How does an antibody grip a small domain whose surface mixes short strands with loops, and charged side chains with aromatic rings? Every polar group it covers gives up water and needs a partner in return. That is the problem posed by our target, an SH3 domain-containing protein from Streptomyces.

Here is the target: MAVKYYPVAPGYRLNVRSGPSTQYPVVRVLSEGATVPVHCQKPGEWVTGPYGTTRIWDSIAPGQYVSDAYVRTGSDDYVAPRCA

And here is our starting antibody Fv: VH: QVQLVESGGGVVRPGRSLRLSCAASGFTFSDYGMNWVRQAPGKGLEWVAYISYDGNVKYYRDSVKGRFTISRDDSKNTLYLQMNSLRTEDTAVYYCARAMLLYVGGNWISRAMDVWGLGTTVTVSS VL: DIVMTQSPLSLSVTPGEPASISCRSSQSSPRKKPIRNLDWYLQKPGHSPQLLIYLVSNRASGVPDRFSGSGSGTEYTLKISRVEAEDVGVYYCMQGVEPELTFGQGTKLEIK

Predicted structure:
């Protein structure tokens, strides 16, 4: 399947982490209004955000993760392959 | 002390323009997104426009798109609203409001409005 | 656009008694859990609006603990456990999830 891009919740500056938890270092910050490619998804830390509480984290690039609680995928389930 | 002071309101005929200003003091203006919210006489609150802290994201209510432009000048700690092609339904008190900064779930939020000005009155009448 | 519908639109309360105001979102999340970026504002007579509650249930600085917010999905509630004279004004809910922010139509609270 082709990689889909999804918008980040409006009004958020989203921290991109090096792993699927807020305890991993921030490696960059997405500007408000960003859209992100969701290459794969994996479980990690539970996060509560504007789209609910979830343990799903989205890999948007190698070594770059954001919590799915901040990404408008339209689903509470996985929408991309599980990460390896 | 944190303060927002609006100015530039007045009485104008339909089709004319006004520019509103909002002078900010007591906080680092460049860290915050900003909003304009209006209230017609005897009516409820109506959001008008938003500008992100860095100015790169702007949102407008549909009824003002193409007529109103939100902008900011961080060197002057000032928020602006340029209102063109004014209509009678734009008559309202216009408030500027600071988007609250919170660190929640490992991220910054900027949608709630924690500081409001006193408002400036715009009257559009023929 | 999300429409926020408040109920009741007007409320007359005896001092010391509780009050409850509800707010309903017109849009349920089609595939995501619902809005969690919902705020409450109070506009006292002759004053600018002030933030009371942010993110459903968090009190803003200086807001008395008699104010509480709750809710999930499309239904949200502001409660005042014991209404005081200074609580008079118009209460607004607001959603902040979509690019366009939308307020409810307001609930006027008066003292009997």
């Amino acid at each position: 399947m082709a990689v889909k891009y999804y918008p980040v919740a409006p009004g958020y500056r989203l921290n991109v982490r090096s792993g699927p938890s807020t305890q991993y270092p921030v490696v960059r910050v997405l500007s408000e209004g960003a859209t992100v490619p969701v290459h794969c998804q994996k479980p990690g830390e539970w996060v509560t955000g504007p789209y609910g509480t979830t343990r799903i984290w989205d890999s948007i690039a190698p070594g770059q993760y954001v919590s799915d609680a901040y990404v408008r995928t339209g689903s509470d389930d996985y929408v991309a392959p599980r990460c390896a | 002390q944190v303060q927002l002071v609006e100015s530039g309101g007045g009485v104008v005929r339909p089709g004319r323009s006004l520019r509103l200003s909002c002078a900010a003091s007591g906080f680092t203006f460049s860290d915050y997104g900003m909003n304009w919210v209006r209230q017609a006489p005897g009516k409820g609150l109506e959001w008008v426009a938003y500008i992100s802290y860095d100015g790169n994201v702007k949102y407008y209510r549909d009824s003002v798109k193409g007529r109103f432009t939100i902008s900011r000048d961080d060197s002057k700690n000032t928020l602006y609203l340029q209102m063109n092609s004014l209509r009678t339904e734009d008559t309202a008190v216009y408030y500027c409001a600071r988007a609250m900064l919170l660190y929640v779930g490992g991220n910054w939020i900027s949608r709630a409005m924690d500081v409001w000005g006193l408002g400036t009155t715009v009257t559009v009448s023929s | 656009d999300i429409v926020m519908t408040q109920s009741p639109l007007s409320l007359s309360v005896t001092p010391g008694e509780p009050a409850s105001i509800s707010c309903r979102s017109s849009q349920s999340s089609p595939r995501k859990k619902p809005i969690r970026n919902l705020d409450w504002y109070l506009q006292k007579p002759g004053h600018s609006p002030q933030l009371l509650i942010y993110l459903v249930s968090n009190r803003a600085s200086g807001v008395p603990d008699r104010f509480s917010g709750s809710g999930s999905g499309t239904e949200y509630t502001l409660k005042i456990s014991r209404v005081e004279a200074e609580d008079v004004g118009v209460y607004y809910c607001m959603q902040g999830v979509e690019p366009e922010l939308t307020f409810g139509q307001g609930t006027k609270l008066e003292i009997k």

The structures and binding changes I describe are computed predictions, not experimental observations. Numbering runs sequentially along each chain, and residues without a heavy-chain or light-chain label belong to the target. Each variant is built on, and compared with, the best design so far, which I call the reference.

## Variant 1

We begin with heavy-chain G to L at position 105 and light-chain P to Y at position 99. The glycine grazes V47, T48 and Y70, and the proline rests against P10.

My guess, from the prediction, is that these edits weaken binding. No reliable bound arrangement emerges. Either larger side chain could crowd the interface, and we keep the starting design.

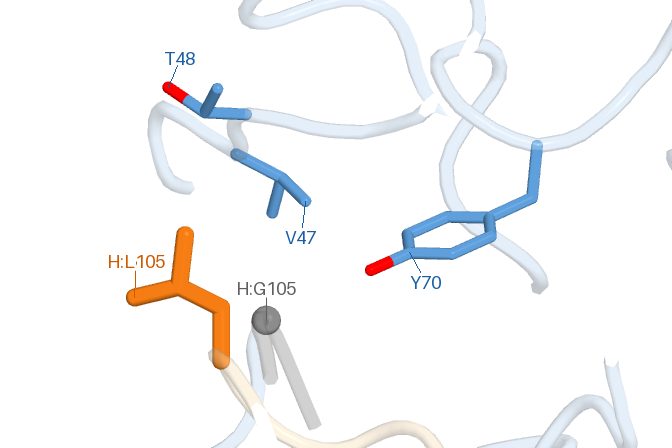
Heavy-chain G to L at position 105 near V47, T48 and Y70, with the old side chain gray, the new one orange and target residues blue. The close-ups each come from a single predicted structure, whose polar contacts are dashed; only those that persist from model to model count as bonds in the text.

## Variant 2

Next come heavy-chain D to S at position 31 and Y to V at position 59. The aspartate's backbone hydrogen-bonds to R13, and the tyrosine lies against P10.

With both edits in place, the antibody is predicted to bind far better, and this becomes the reference. The serine only brushes R13, while the valine still meets P10, now joined by heavy-chain Y50 and V57. Heavy-chain G106 gains a backbone hydrogen bond to R17, though heavy-chain S110 loses hydrogen bonds to G11 and E32. Perhaps the smaller residues let the loops settle differently, but neither edit can claim the credit alone.

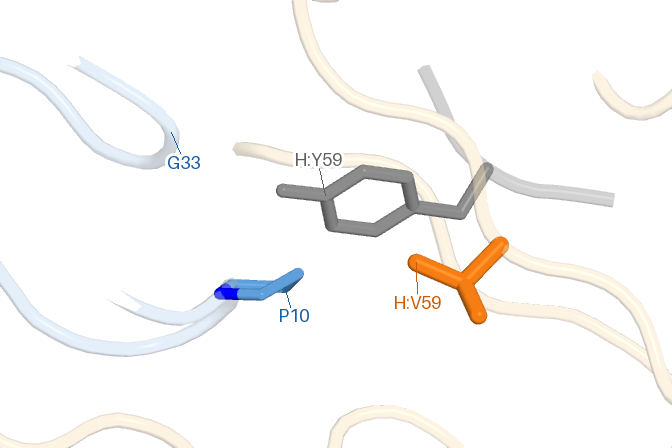
Heavy-chain Y to V at position 59, beside P10 and G33.

## Variant 3

Now take light-chain R to N at position 31 and G to L at position 96. The arginine leans on Y51, and the glycine's backbone hydrogen-bonds to Y12.

With these edits introduced, predicted affinity falls sharply. The antibody's placement becomes uncertain. Asparagine may be too short to reach Y51, or leucine may not fit where glycine did.

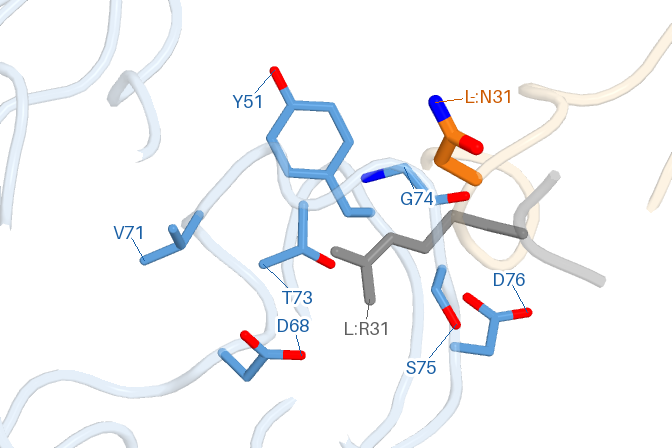
Light-chain R to N at position 31, overlaid on the reference pose near Y51, S75 and D76.

## Variant 4

Here we pair heavy-chain Y to N at position 50 with light-chain E to K at position 98. The tyrosine contacts P10 and hydrogen-bonds to E32, while the glutamate forms a salt bridge with R72.

I expect this pair to weaken binding. The asparagine finds no lasting partner, and the lysine puts positive charge beside R72. Heavy-chain V57 and V59 also leave P10, although heavy-chain L101 reaches R13. Both lost contacts and repulsion could contribute.

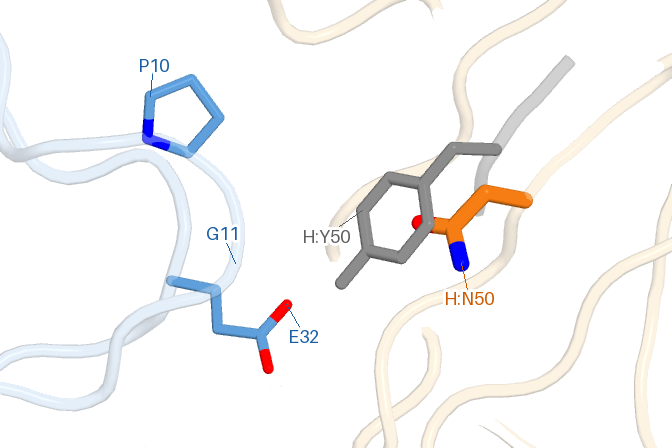
Heavy-chain Y to N at position 50, with P10, G11 and E32.

## Variant 5

Consider a single edit, heavy-chain S to H at position 31, where serine lightly touches R13.

With histidine in place, the modelled antibody binds far worse. Histidine also just skims R13, so the local contact explains little. Elsewhere, heavy-chain Y50 comes off P10, and heavy-chain S52 and Y53 come off E32, suggesting that the ring disturbs the neighboring loop.

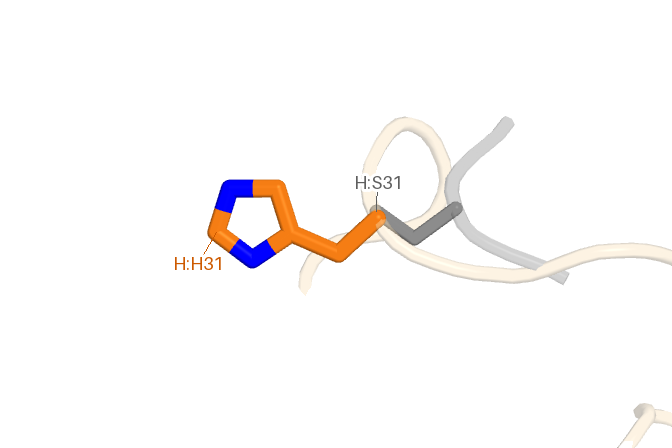
Heavy-chain S to H at position 31, with no target residue near enough to draw.

## Variant 6

In CDR-H3, we try heavy-chain N to Q at position 107 and W to Y at position 108. The asparagine sits against L14 and Y70 and hydrogen-bonds to the backbone of N15. The tryptophan pairs with R13, backbone to backbone.

Once these edits are made, computed affinity drops steeply. There is no dependable complex to inspect. Both look conservative, but hydrogen bonds demand precise geometry, which a longer amide or a different ring might upset.

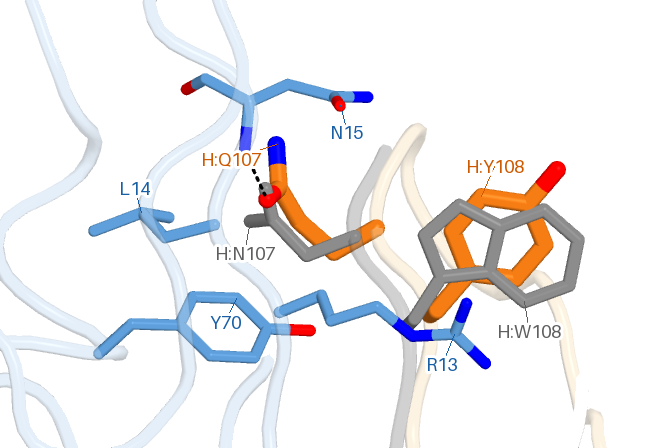
Heavy-chain N to Q at position 107 and W to Y at position 108, with R13, L14, N15 and Y70.

## Variant 7

Next door is heavy-chain G to S at position 106. This glycine's backbone hydrogen-bonds to N15 and R17.

The prediction is that serine greatly weakens binding. The bound geometry is unresolved. Glycine fits tight spaces and adopts backbone angles that other residues resist, and either property might matter here.

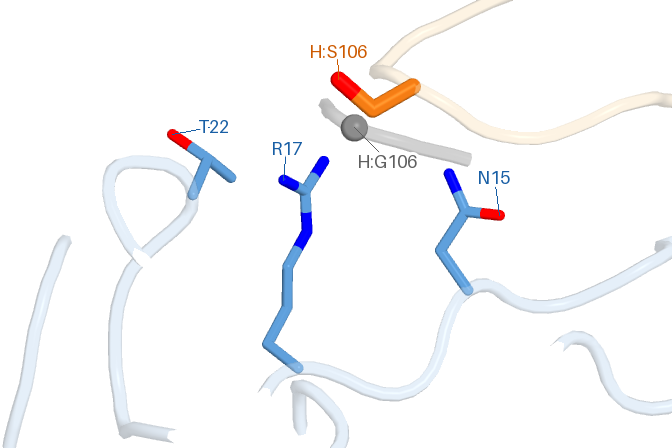
Heavy-chain G to S at position 106, near N15, R17 and T22.

## Variant 8

This variant combines heavy-chain V to I at position 57 and Y to V at position 103. The original valine touches P10 and E32, and the tyrosine hydrogen-bonds to N15 and R17.

Carrying both edits, the antibody is expected to bind much worse. It has no trustworthy placement. Valine cannot replace tyrosine's side-chain hydrogen bonds, a plausible cost, though isoleucine's extra bulk may also matter.

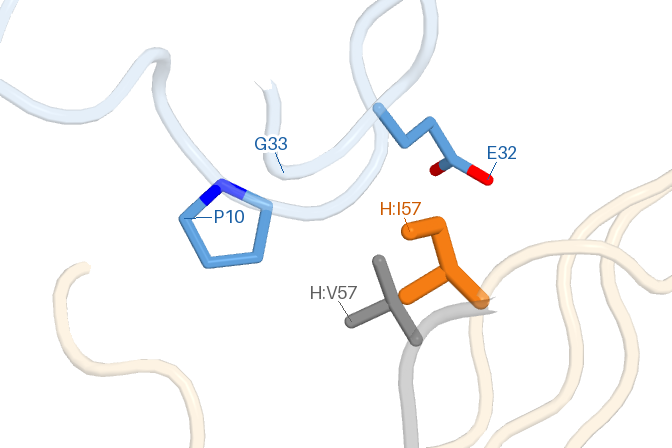
Heavy-chain V to I at position 57, beside P10, E32 and G33.

## Variant 9

What about heavy-chain G to E at position 106? This puts an acid where glycine's backbone meets N15 and the positively charged R17.

With glutamate introduced, predicted affinity plunges. No convincing complex shows whether the charges pair. As with serine, I suspect the loop accommodates a side chain poorly here.

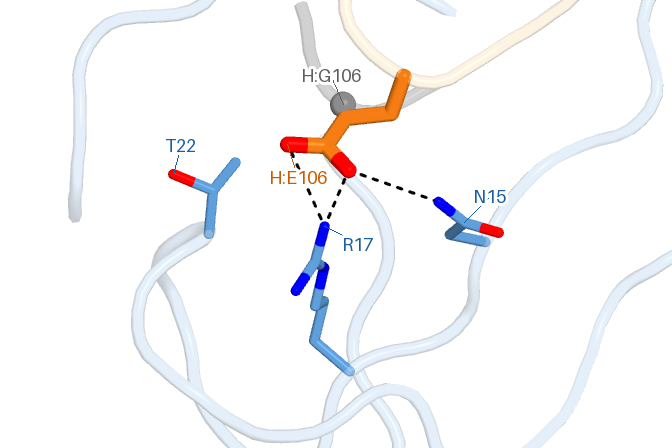
Heavy-chain G to E at position 106, near N15, R17 and T22.

## Variant 10

Now we make heavy-chain I to L at position 109 and light-chain I to H at position 35. The former isoleucine lies against Y12 and Y70, while the latter has no consistent target contact.

I expect these edits to strengthen binding, and both enter the reference. Leucine contacts G11 and Y12, histidine grazes P50, and light-chain R31 gains a hydrogen bond to the backbone of S75. Some heavy-chain packing on P10 and E32 is lost. The new light-chain contacts may outweigh that, but we cannot separate the edits.

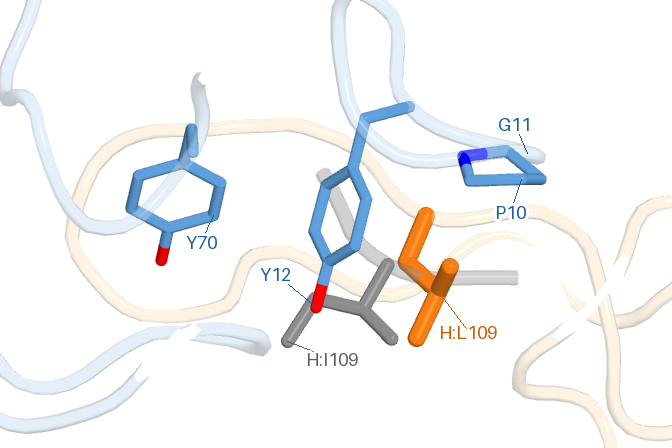
Heavy-chain I to L at position 109, with P10, G11, Y12 and Y70.

## Variant 11

Take heavy-chain Y to R at position 53 with G to L at position 105. The tyrosine rests on R13, and the glycine skims T22, V47 and Y70.

With this pair in place, modelled binding is far worse. The arrangement is again uncertain. Arginine may repel R13, and leucine may crowd the loop, though that leucine has only appeared alongside another edit.

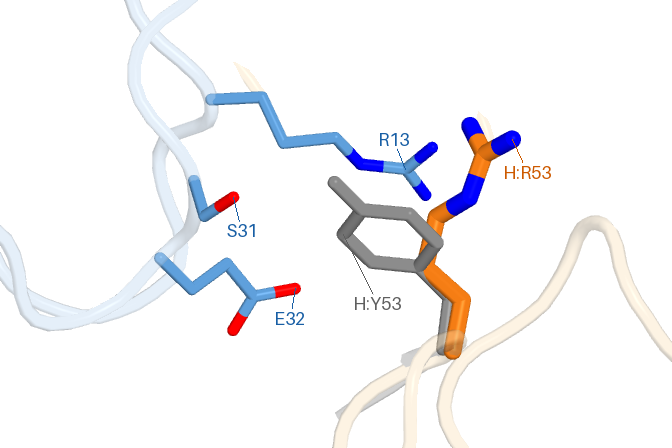
Heavy-chain Y to R at position 53, overlaid on the reference pose near the target's R13, S31 and E32.

## Variant 12

Here are heavy-chain S to Y at position 52 and R to L at position 111. The serine sits against E32, and the arginine against P10 and G11.

After these edits, computed affinity falls a long way. Without a credible complex, I can only suggest that tyrosine is too bulky or that leucine lacks arginine's reach.

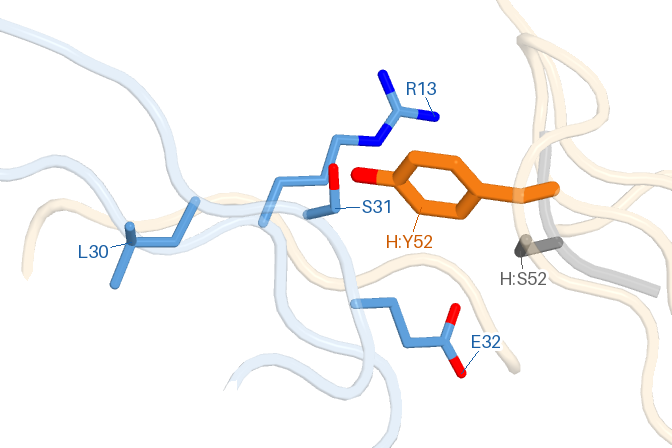
Heavy-chain S to Y at position 52, with the target's R13, L30, S31 and E32.

## Variant 13

Now consider heavy-chain L to G at position 109, removing the side chain that meets G11 and Y12.

The prediction is that glycine strengthens binding, so we carry it forward. It only brushes those residues, and heavy-chain R111 loses G11, while heavy-chain Y53 regains E32. These contacts hardly explain the gain. Perhaps glycine lets the loop pair with the target under less strain.

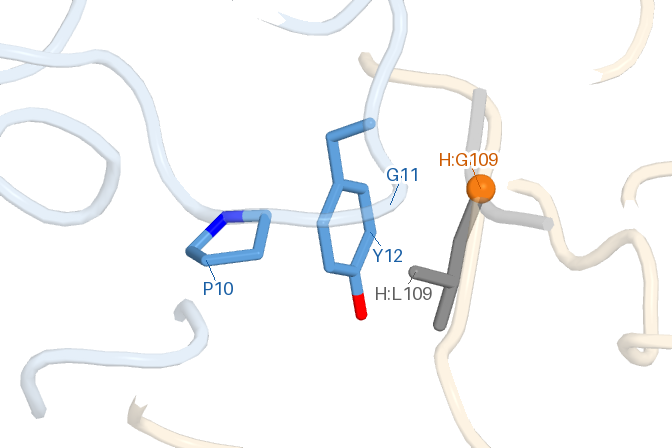
Heavy-chain L to G at position 109, beside P10, G11 and Y12.

## Variant 14

We combine heavy-chain G to D at position 106 with light-chain H to I at position 35. The glycine's backbone bonds to N15 and R17, and the histidine lightly touches P50 and G52.

With both in place, the antibody is predicted to bind much worse. Yet aspartate keeps the N15 bond, forms a salt bridge with R17 and contacts T22, while isoleucine still grazes P50. However, R17 loses its hydrogen bonds to the edited backbone and to heavy-chain Y103. The salt bridge may be a poor exchange, although the light-chain reversion could share the blame.

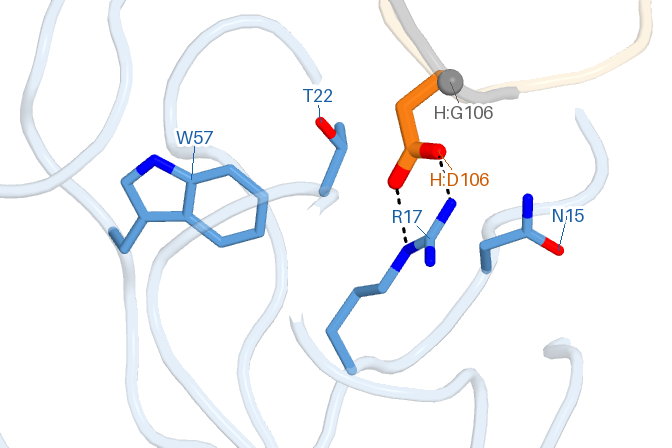
Heavy-chain G to D at position 106, with N15, R17, T22 and W57.

## Variant 15

Consider heavy-chain G to P at position 106, again replacing the glycine whose backbone engages N15 and R17.

With proline introduced, predicted affinity drops sharply. No clear binding mode emerges. Proline restricts the backbone and lacks an amide hydrogen, so it probably cannot reproduce glycine's fit.

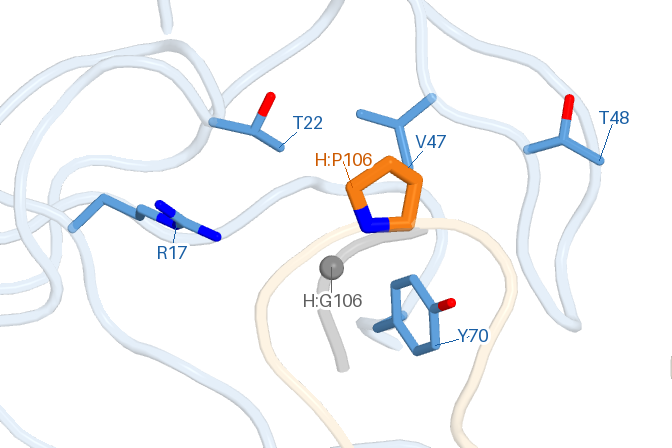
Heavy-chain G to P at position 106, among R17, T22, V47, T48 and Y70.

## What the predictions favor

The best design is variant 13, predicted to bind far better than the start. It carries heavy-chain D to S at position 31, Y to V at position 59 and I to G at position 109, by way of leucine, plus light-chain I to H at position 35.

Here is its sequence: VH: QVQLVESGGGVVRPGRSLRLSCAASGFTFSSYGMNWVRQAPGKGLEWVAYISYDGNVKVYRDSVKGRFTISRDDSKNTLYLQMNSLRTEDTAVYYCARAMLLYVGGNWGSRAMDVWGLGTTVTVSS VL: DIVMTQSPLSLSVTPGEPASISCRSSQSSPRKKPHRNLDWYLQKPGHSPQLLIYLVSNRASGVPDRFSGSGSGTEYTLKISRVEAEDVGVYYCMQGVEPELTFGQGTKLEIK

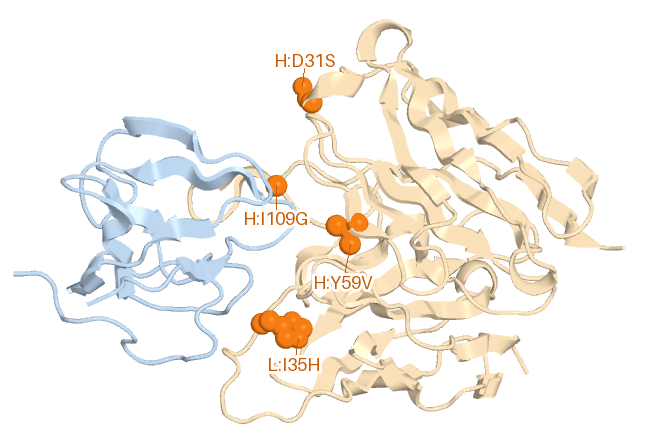
The final complex, with the target pale blue, the antibody pale orange and side chains that differ from the start as orange spheres.

In this confidently modelled interface, CDR-H3 works largely through its backbone. Heavy-chain V104 bonds to Y70, heavy-chain G106 to N15 and R17, heavy-chain W108 to R13, and heavy-chain S110 to G11. The predictions favor glycine at heavy-chain positions 106 and 109, and keeping the hydrogen-bonding side chains of heavy-chain Y103 and N107.

Around that loop, they favor small serines at heavy-chain positions 31 and 52, compact valines at 57 and 59, and tyrosines at 50 and 53 facing E32 and R13. Heavy-chain R111 and light-chain P99 cover P10, light-chain K33 lies against Y51 and D76, and light-chain E98 supplies an acid for R72. Many of these preferences rest on paired edits or contacts alone, so hold them loosely.

The predictions argue against like charges beside the target's arginines, added bulk at the small interface positions and, most consistently, replacing heavy-chain G106.